Substitutions in a nanobody modelled against Alicyclobacillus RimI

The target is the ribosomal protein S18 acetylase RimI from Alicyclobacillus.

Target sequence: MTLTFRLATPSEAELIHAITQDAWEEYRHVAGSSSAFDETPEQIEKALTNGTFMAVLGLLDGETPVLSVRFTLTDHLYFSRLGVRSAHQGRGYARMALAWMEDFAQKRGVREIHCTVRASVPRNVYLYESMGYRKIDEQTVVKSPDVQLIVWTMAKSI

Starting nanobody, numbered sequentially rather than by an antibody scheme: QVQLQESGGGLVQAGGSLRLSCAASGRTFNIIRMGWFRQAPGKEREFVAAVYRNSGRTYNADSVKGRFTISRDNAKNTVSLQMNSLKPEDTAVYYCAALALEDGDVTPPFYWGQGTQVTVSS

The predicted pose of the binder on its target:
Amino acid sequence: MTLTFRLATPSEAELIHAITQDAWEEYRHVAGSSSAFDETPEQIEKALTNGTFMAVLGLLDGETPVLSVRFTLTDHLYFSRLGVRSAHQGRGYARMALAWMEDFAQKRGVREIHCTVRASVPRNVYLYESMGYRKIDEQTVVKSPDVQLIVWTMAKSI
Amino acid sequence: QVQLQESGGGLVQAGGSLRLSCAASGRTFNIIRMGWFRQAPGKEREFVAAVYRNSGRTYNADSVKGRFTISRDNAKNTVSLQMNSLKPEDTAVYYCAALALEDGDVTPPFYWGQGTQVTVSS
Repeated sequence: MTLTFRLATPSEAELIHAITQDAWEEYRHVAGSSSAFDETPEQIEKALTNGTFMAVLGLLDGETPVLSVRFTLTDHLYFSRLGVRSAHQGRGYARMALAWMEDFAQKRGVREIHCTVRASVPRNVYLYESMGYRKIDEQTVVKSPDVQLIVWTMAKSI
Repeated sequence: QVQLQESGGGLVQAGGSLRLSCAASGRTFNIIRMGWFRQAPGKEREFVAAVYRNSGRTYNADSVKGRFTISRDNAKNTVSLQMNSLKPEDTAVYYCAALALEDGDVTPPFYWGQGTQVTVSS
């Protein structure tokens, strides 16, 4: 099986939504949960149409969408919501997507890639560090009076 | 939602200086980065400078390095751009931009001001 990547179109918003919901299911009952559960396909379609963000799909054998990631491209490539469907996790697909986005950014003259990560999710921090990302900023996000998340901004020069 | 209001634009002679300011309002506690982009007539919008809110880490486009200095006042939710040694090539509409974090796992939308004109006469 071969994983390939391409930019998503607005008409693929349902696919992106389905991948995100599947990949985020582990967060549904964690304190603070995620705004991903409030997102609709219509919101994704509008954002892709209006250029609020772009998205990448990862496709097995050119047909089966198993991964998506959202990004913006300004002075940096800024990505978020890198998700792999649960049945396909643990196979290095996220690492392959990161490599693809680095190449995509480089070809467009972008010098850095930035992302955000919850400090409380060490596997994601480890993934980004292993790819050469370093913490450059930190912010506390207050979800409710009793729930706070520490969010790191991580960056890699390319 | 974040709203941005620029001020400080105007007409200046080459070699002169201007200071732009941008005030953020609304859900400003979610802002992680503020900065400036510019757009000359018939050109694509280009990056000028930015600063991360908490670390103070700054970025400058090569074309303005050594001439422009970005600074922040987190208490007032403002960012300023000191522009020295201005050249006619710096003539553009300057837009304030903010990167805001909604949930820690969502692509932050860029918010944009309406722009302020900077004109550098030779």

All structures and binding effects described here come from computational prediction, not from laboratory measurement.

Step 1. With T107->G and F110->E in CDR3, the binder is predicted to be far looser than the starting sequence. T107 lies against target F53 and hydrogen-bonds to target S80, while F110 rests on target T74. Glycine removes the hydroxyl and glutamate replaces a ring with a charge. No reliable complex is obtained, so neither substitution can be singled out.

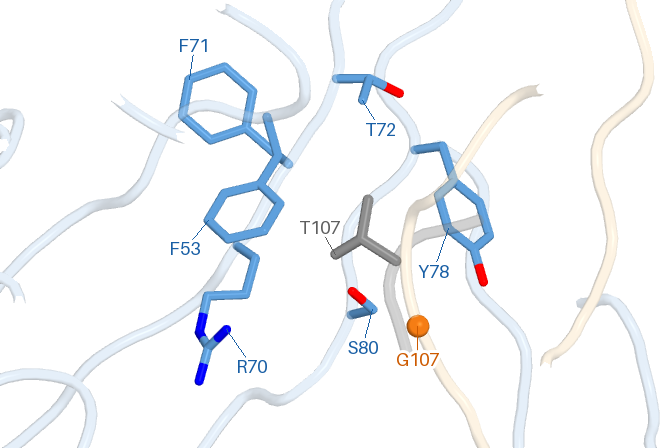
T107->G near target F53, Y78 and S80, with the old side chain gray, the new one orange and target residues blue. Only one of the repeated predictions is pictured each time, with dashes for its possible hydrogen bonds; the text goes by what most predictions agree on, which may be fewer bonds.

Step 2. The pair R33->V and Y59->S is a heavy loser for predicted binding. In CDR1, R33 forms a salt bridge with target D75. In CDR2, Y59 covers target H76, E112 and H114 and hydrogen-bonds to E112. Valine lacks the charge and serine the reach, which may explain why the variant cannot be placed with confidence.

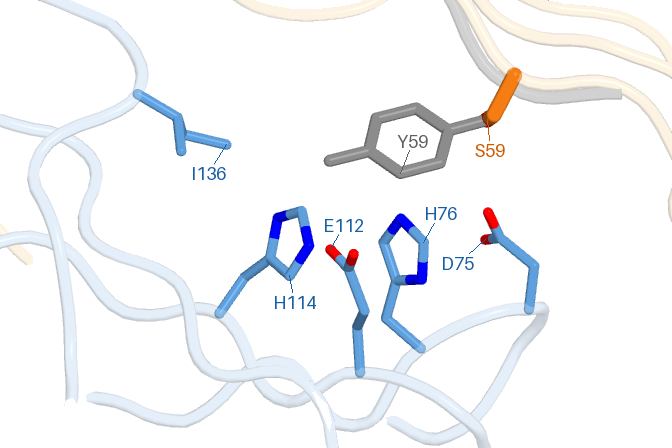
Y59->S laid onto the earlier pose, near target H76, E112 and H114.

Step 3. After R33->D, G104->A, D105->T and V106->L, predicted affinity stands far below that of the parent sequence. G104 and V106 only graze the target, but D105 hydrogen-bonds to target S34 and pairs with target R81 and R118. The substitutions neutralize that acid and put another where R33 meets target D75. Either could contribute, though the modelled placement is uncertain.

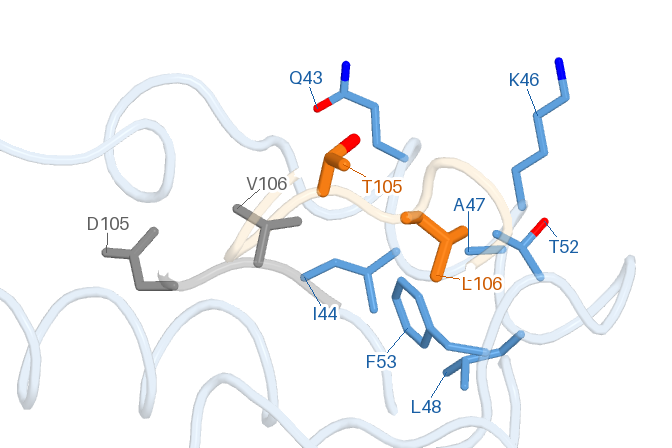
D105->T and V106->L laid onto the earlier pose, with target Q43, K46, T52 and F53.

Step 4. With G104->Y, V106->D, T107->D and P109->T, the binder is predicted to be tighter, and this variant becomes the parent sequence. Y104 extends a ring onto target V141 and K143. D106 gains a backbone hydrogen bond to target T116 and a salt bridge with target R118. D107 keeps the bond to target S80 and pairs with target R81. Position 109 has no lasting contact either way. Fuller packing and complementary charge are both plausible causes.

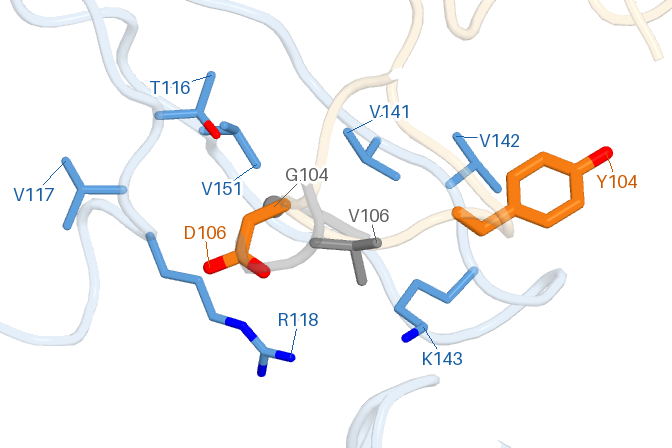
V106->D and G104->Y near target T116, R118, V141 and K143, with the old binder laid onto the new pose.

Step 5. L101->P in CDR3 is a loser for predicted binding. Leucine sits on a largely nonpolar patch formed by target T116, V141 and V151, where proline makes no persistent contact. The shorter side chain probably leaves this patch uncovered, and its ring may also constrain the loop.

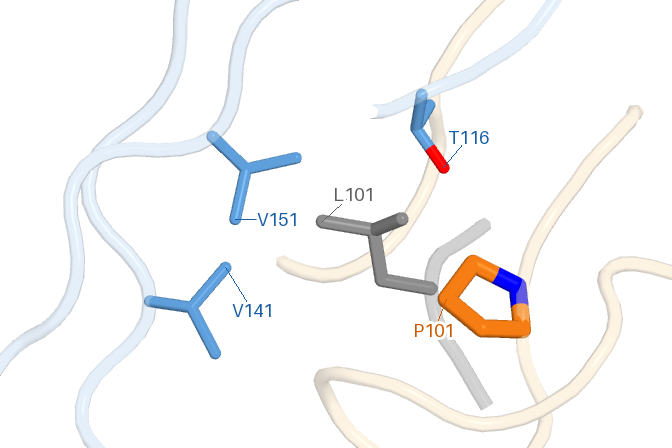
L101->P beside target T116, V141 and V151.

Step 6. After L101->I, predicted affinity stands below that of the parent sequence. Isoleucine still reaches target V141 and V151 but not T116, and the salt bridge from binder D105 to target R118 disappears. Since the two side chains are similarly hydrophobic, the patch appears to select for the shape of leucine.

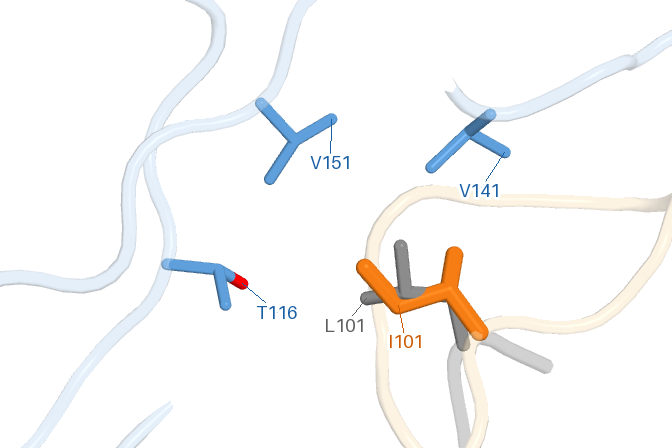
L101->I beside target T116, V141 and V151.

Step 7. With N54->L in CDR2, the binder is predicted to be looser. Asparagine hydrogen-bonds to the backbone of target E138. Leucine merely leans on that residue, although its own backbone bonds to target D137. Binder S55 also loses a hydrogen bond to D137. This acidic strand seems better served by a polar side chain.

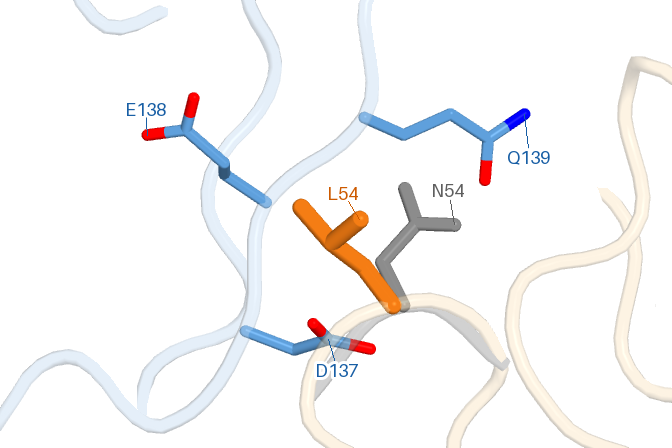
N54->L beside target D137, E138 and Q139.

Step 8. The set N54->D, S55->D, D105->G and D106->P is a heavy loser for predicted binding, and gives no dependable structure. N54 and S55 hydrogen-bond along target I136, D137 and E138, where two added acids could be repelled. Meanwhile, D105 and D106 both give up the charge that pairs with target R118, and proline has no backbone NH to donate. These effects cannot be separated.

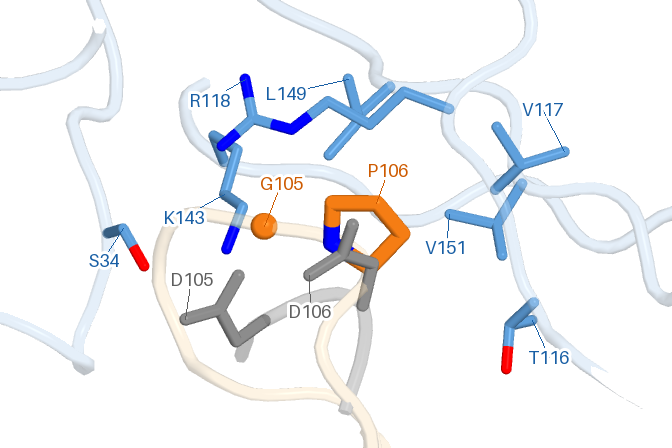
D105->G and D106->P near target S34, T116, R118 and V151.

Step 9. After R33->I, Y59->V, D103->E and P108->G, predicted affinity stands far below that of the parent sequence. D103 only brushes target K143, and P108 rests on target T116. More suggestively, the arginine contacting target D75 and Y78 and the tyrosine covering target E112 and H114 are removed together, as in step 2. The complex is again unresolved.

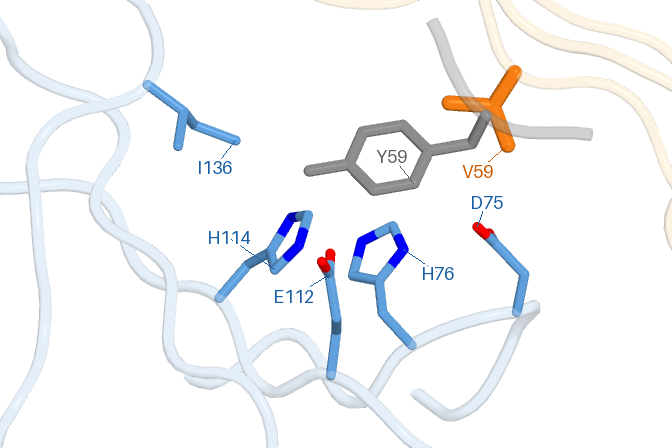
Y59->V near target H76, E112 and H114.

Step 10. With L99->V and F110->L in CDR3, the binder is predicted to be looser. Both original residues lie against target Y78, and F110 also meets target T74. Neither replacement holds a stable contact, suggesting that these smaller side chains fall short of the surface despite remaining hydrophobic.

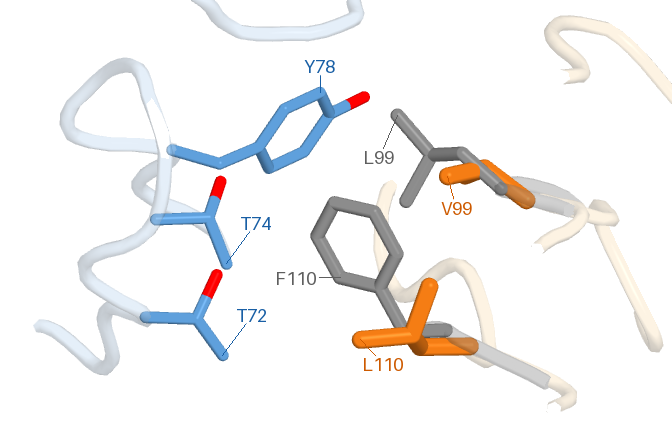
F110->L and L99->V near target T72, T74 and Y78.

Step 11. The set I31->L, S55->Y, Y59->H and D105->I is a heavy loser for predicted binding. Y55 spreads across target K135 to E138, and I105 meets target R118, L149 and V151. However, L31 loses the backbone bond to target Q139, H59 abandons target E112 and H114, and I105 forfeits the polar bonds to target S35 and R118. The added packing apparently does not compensate.

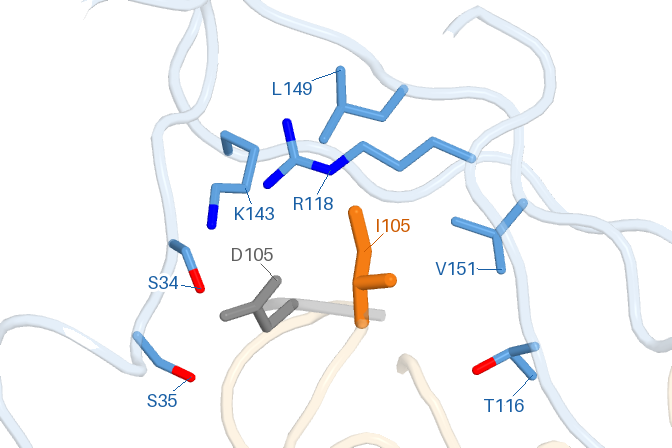
D105->I near target S35, R118, L149 and V151.

Step 12. After F110->N, predicted affinity stands below that of the parent sequence. Phenylalanine contacts target T74 and Y78, whereas asparagine only skims target T72. Together with step 10, this single substitution suggests that the position needs a large hydrophobic ring.

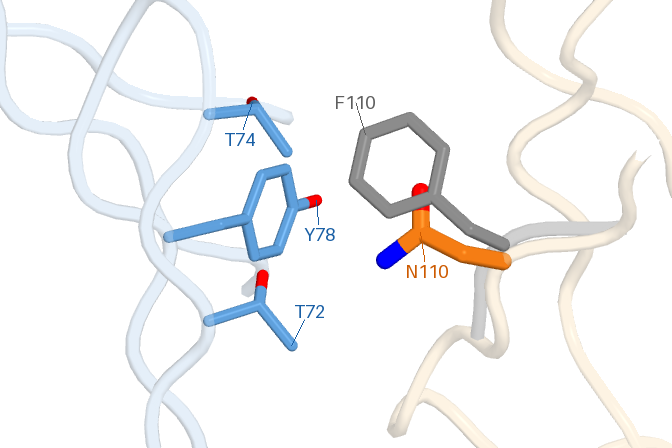
F110->N beside target T72, T74 and Y78.

Step 13. With P108->A in CDR3, the binder is predicted to be tighter, and the substitution is carried forward. Proline rests on target T116, while alanine lies against target Y78 and forms a backbone hydrogen bond with it. Freeing the backbone NH plausibly allows this. The gain comes even though binder R33 and F110 lose their own contacts with Y78.

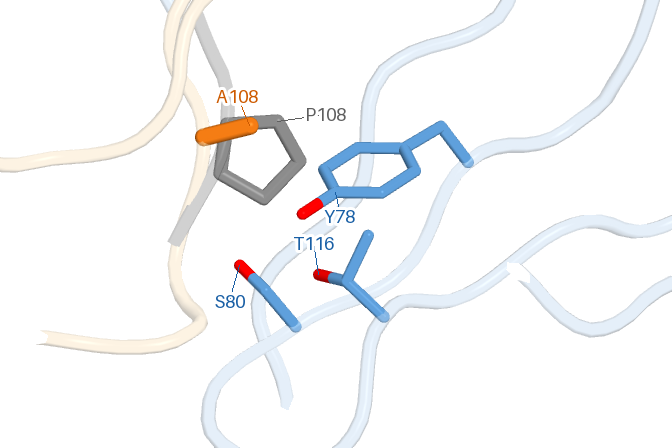
P108->A near target Y78, S80 and T116.

Step 14. The pair M34->S and E102->D is a winner for predicted binding and defines the new parent sequence. Binder position 34, in CDR1, has no consistent target contact before or after. In CDR3, E102 grazes target S35 and V141, whereas the shorter D102 hydrogen-bonds to S35 and pairs with target R81. These bonds may help, but an indirect effect of M34->S is also possible.

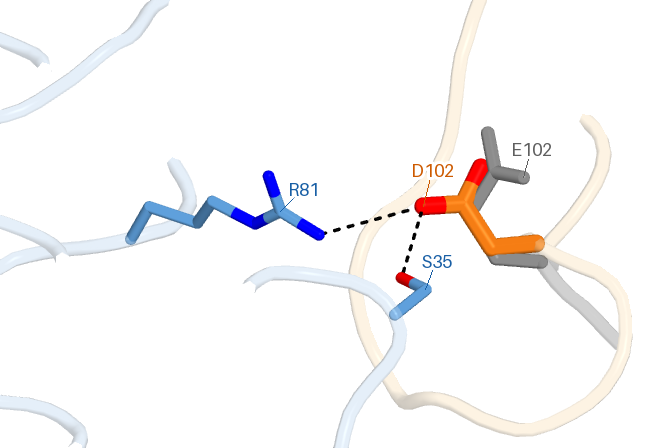
E102->D beside target S35 and R81.

Step 15. After D102->S, predicted affinity stands about level with that of the parent sequence, which is retained. Serine loses the salt bridge to target R81 and only brushes target S35. The bonds made by D102 therefore seem dispensable and do not by themselves explain step 14.

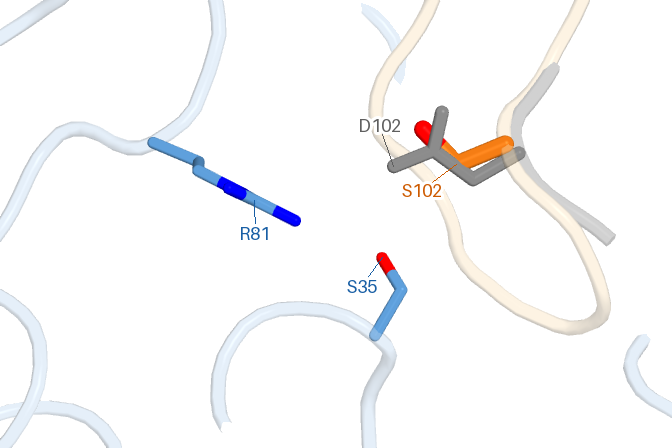
D102->S beside target S35 and R81.

Step 16. With R33->N, Y59->L, D105->Q and F110->E, the binder is predicted to be far looser, with no trustworthy placement. The substitutions remove the charges that pair with target D75, R81 and R118, along with the rings covering target E112, H114, T72 and T74. Several anchors probably fail together.

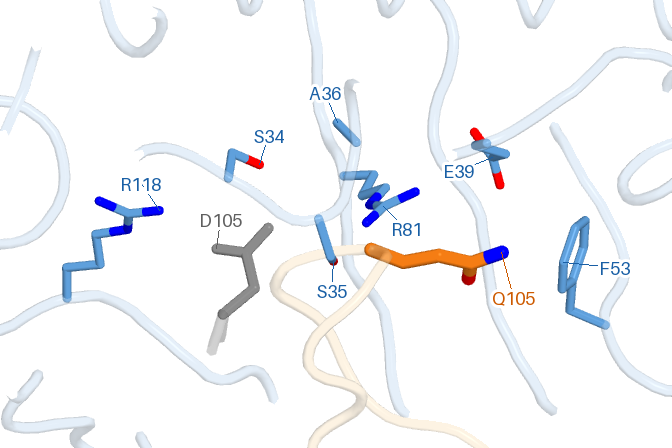
D105->Q laid onto the earlier pose, near target S34, S35, R81 and R118.

Step 17. The pair D106->T and D107->T is neutral for predicted binding and is not adopted. T106 keeps the backbone bond to target T116 and the packing against target V117, R118 and V151, and adds a backbone bond to target Y78. T107 trades the salt bridge with target R81 for a hydrogen bond. Small polar residues appear sufficient here, so the gain in step 4 need not stem from charge.

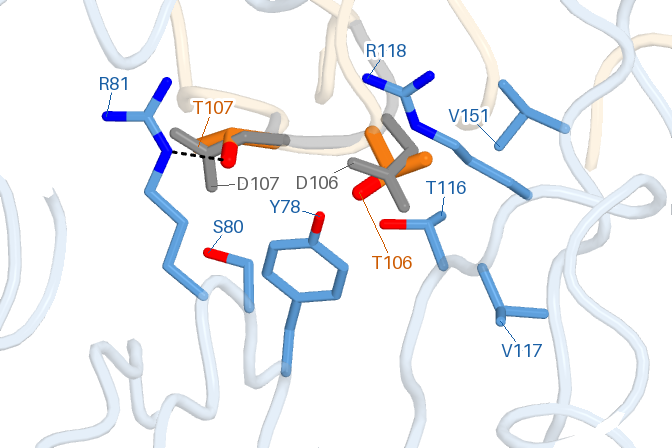
D106->T and D107->T near target S80, R81, T116 and R118.

The best design is the one from step 14, carrying M34->S, E102->D, G104->Y, V106->D, T107->D, P108->A and P109->T. Its interface is modelled with confidence, and its predicted binding is far stronger than that of the starting nanobody.

Final sequence: QVQLQESGGGLVQAGGSLRLSCAASGRTFNIIRSGWFRQAPGKEREFVAAVYRNSGRTYNADSVKGRFTISRDNAKNTVSLQMNSLKPEDTAVYYCAALALDDYDDDATFYWGQGTQVTVSS

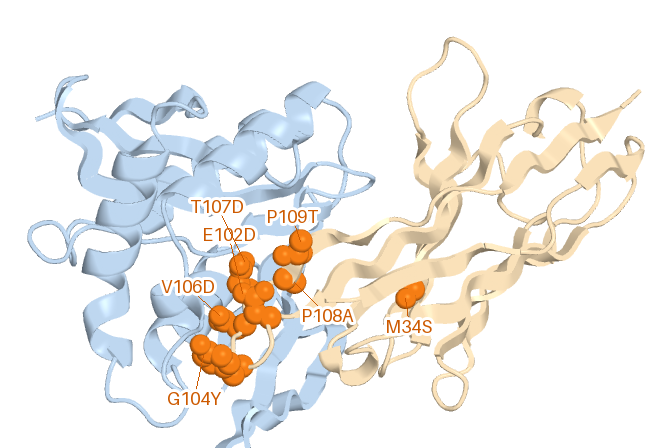
The final complex, with the target pale blue, the binder pale orange and side chains that differ from the start as orange spheres.

Against this target, the predictions favor a CDR3 that combines fitted hydrophobic residues with small polar ones. Single substitutions support leucine at binder position 101 over target T116, V141 and V151, phenylalanine at 110 near target T74, and alanine rather than proline at 108 beside target Y78. In CDR2 they support asparagine at 54, along the acidic target strand at D137 and E138. Binder positions 102, 106 and 107 need not all be acidic, since serine at 102 or threonines at 106 and 107 serve about equally well.

Combined substitutions give less direct support to binder L99 and Y104, and to three likely anchors: R33 opposite target D75, Y59 over target E112 and H114, and D105 between target S34, S35, R81 and R118. Every variant altering one of those three is predicted to be far weaker, although none is changed alone. The predictions argue against removing these anchors, shrinking or reshaping the hydrophobic side chains at binder positions 101 and 110, or exchanging the hydrogen bond of N54 for nonpolar bulk.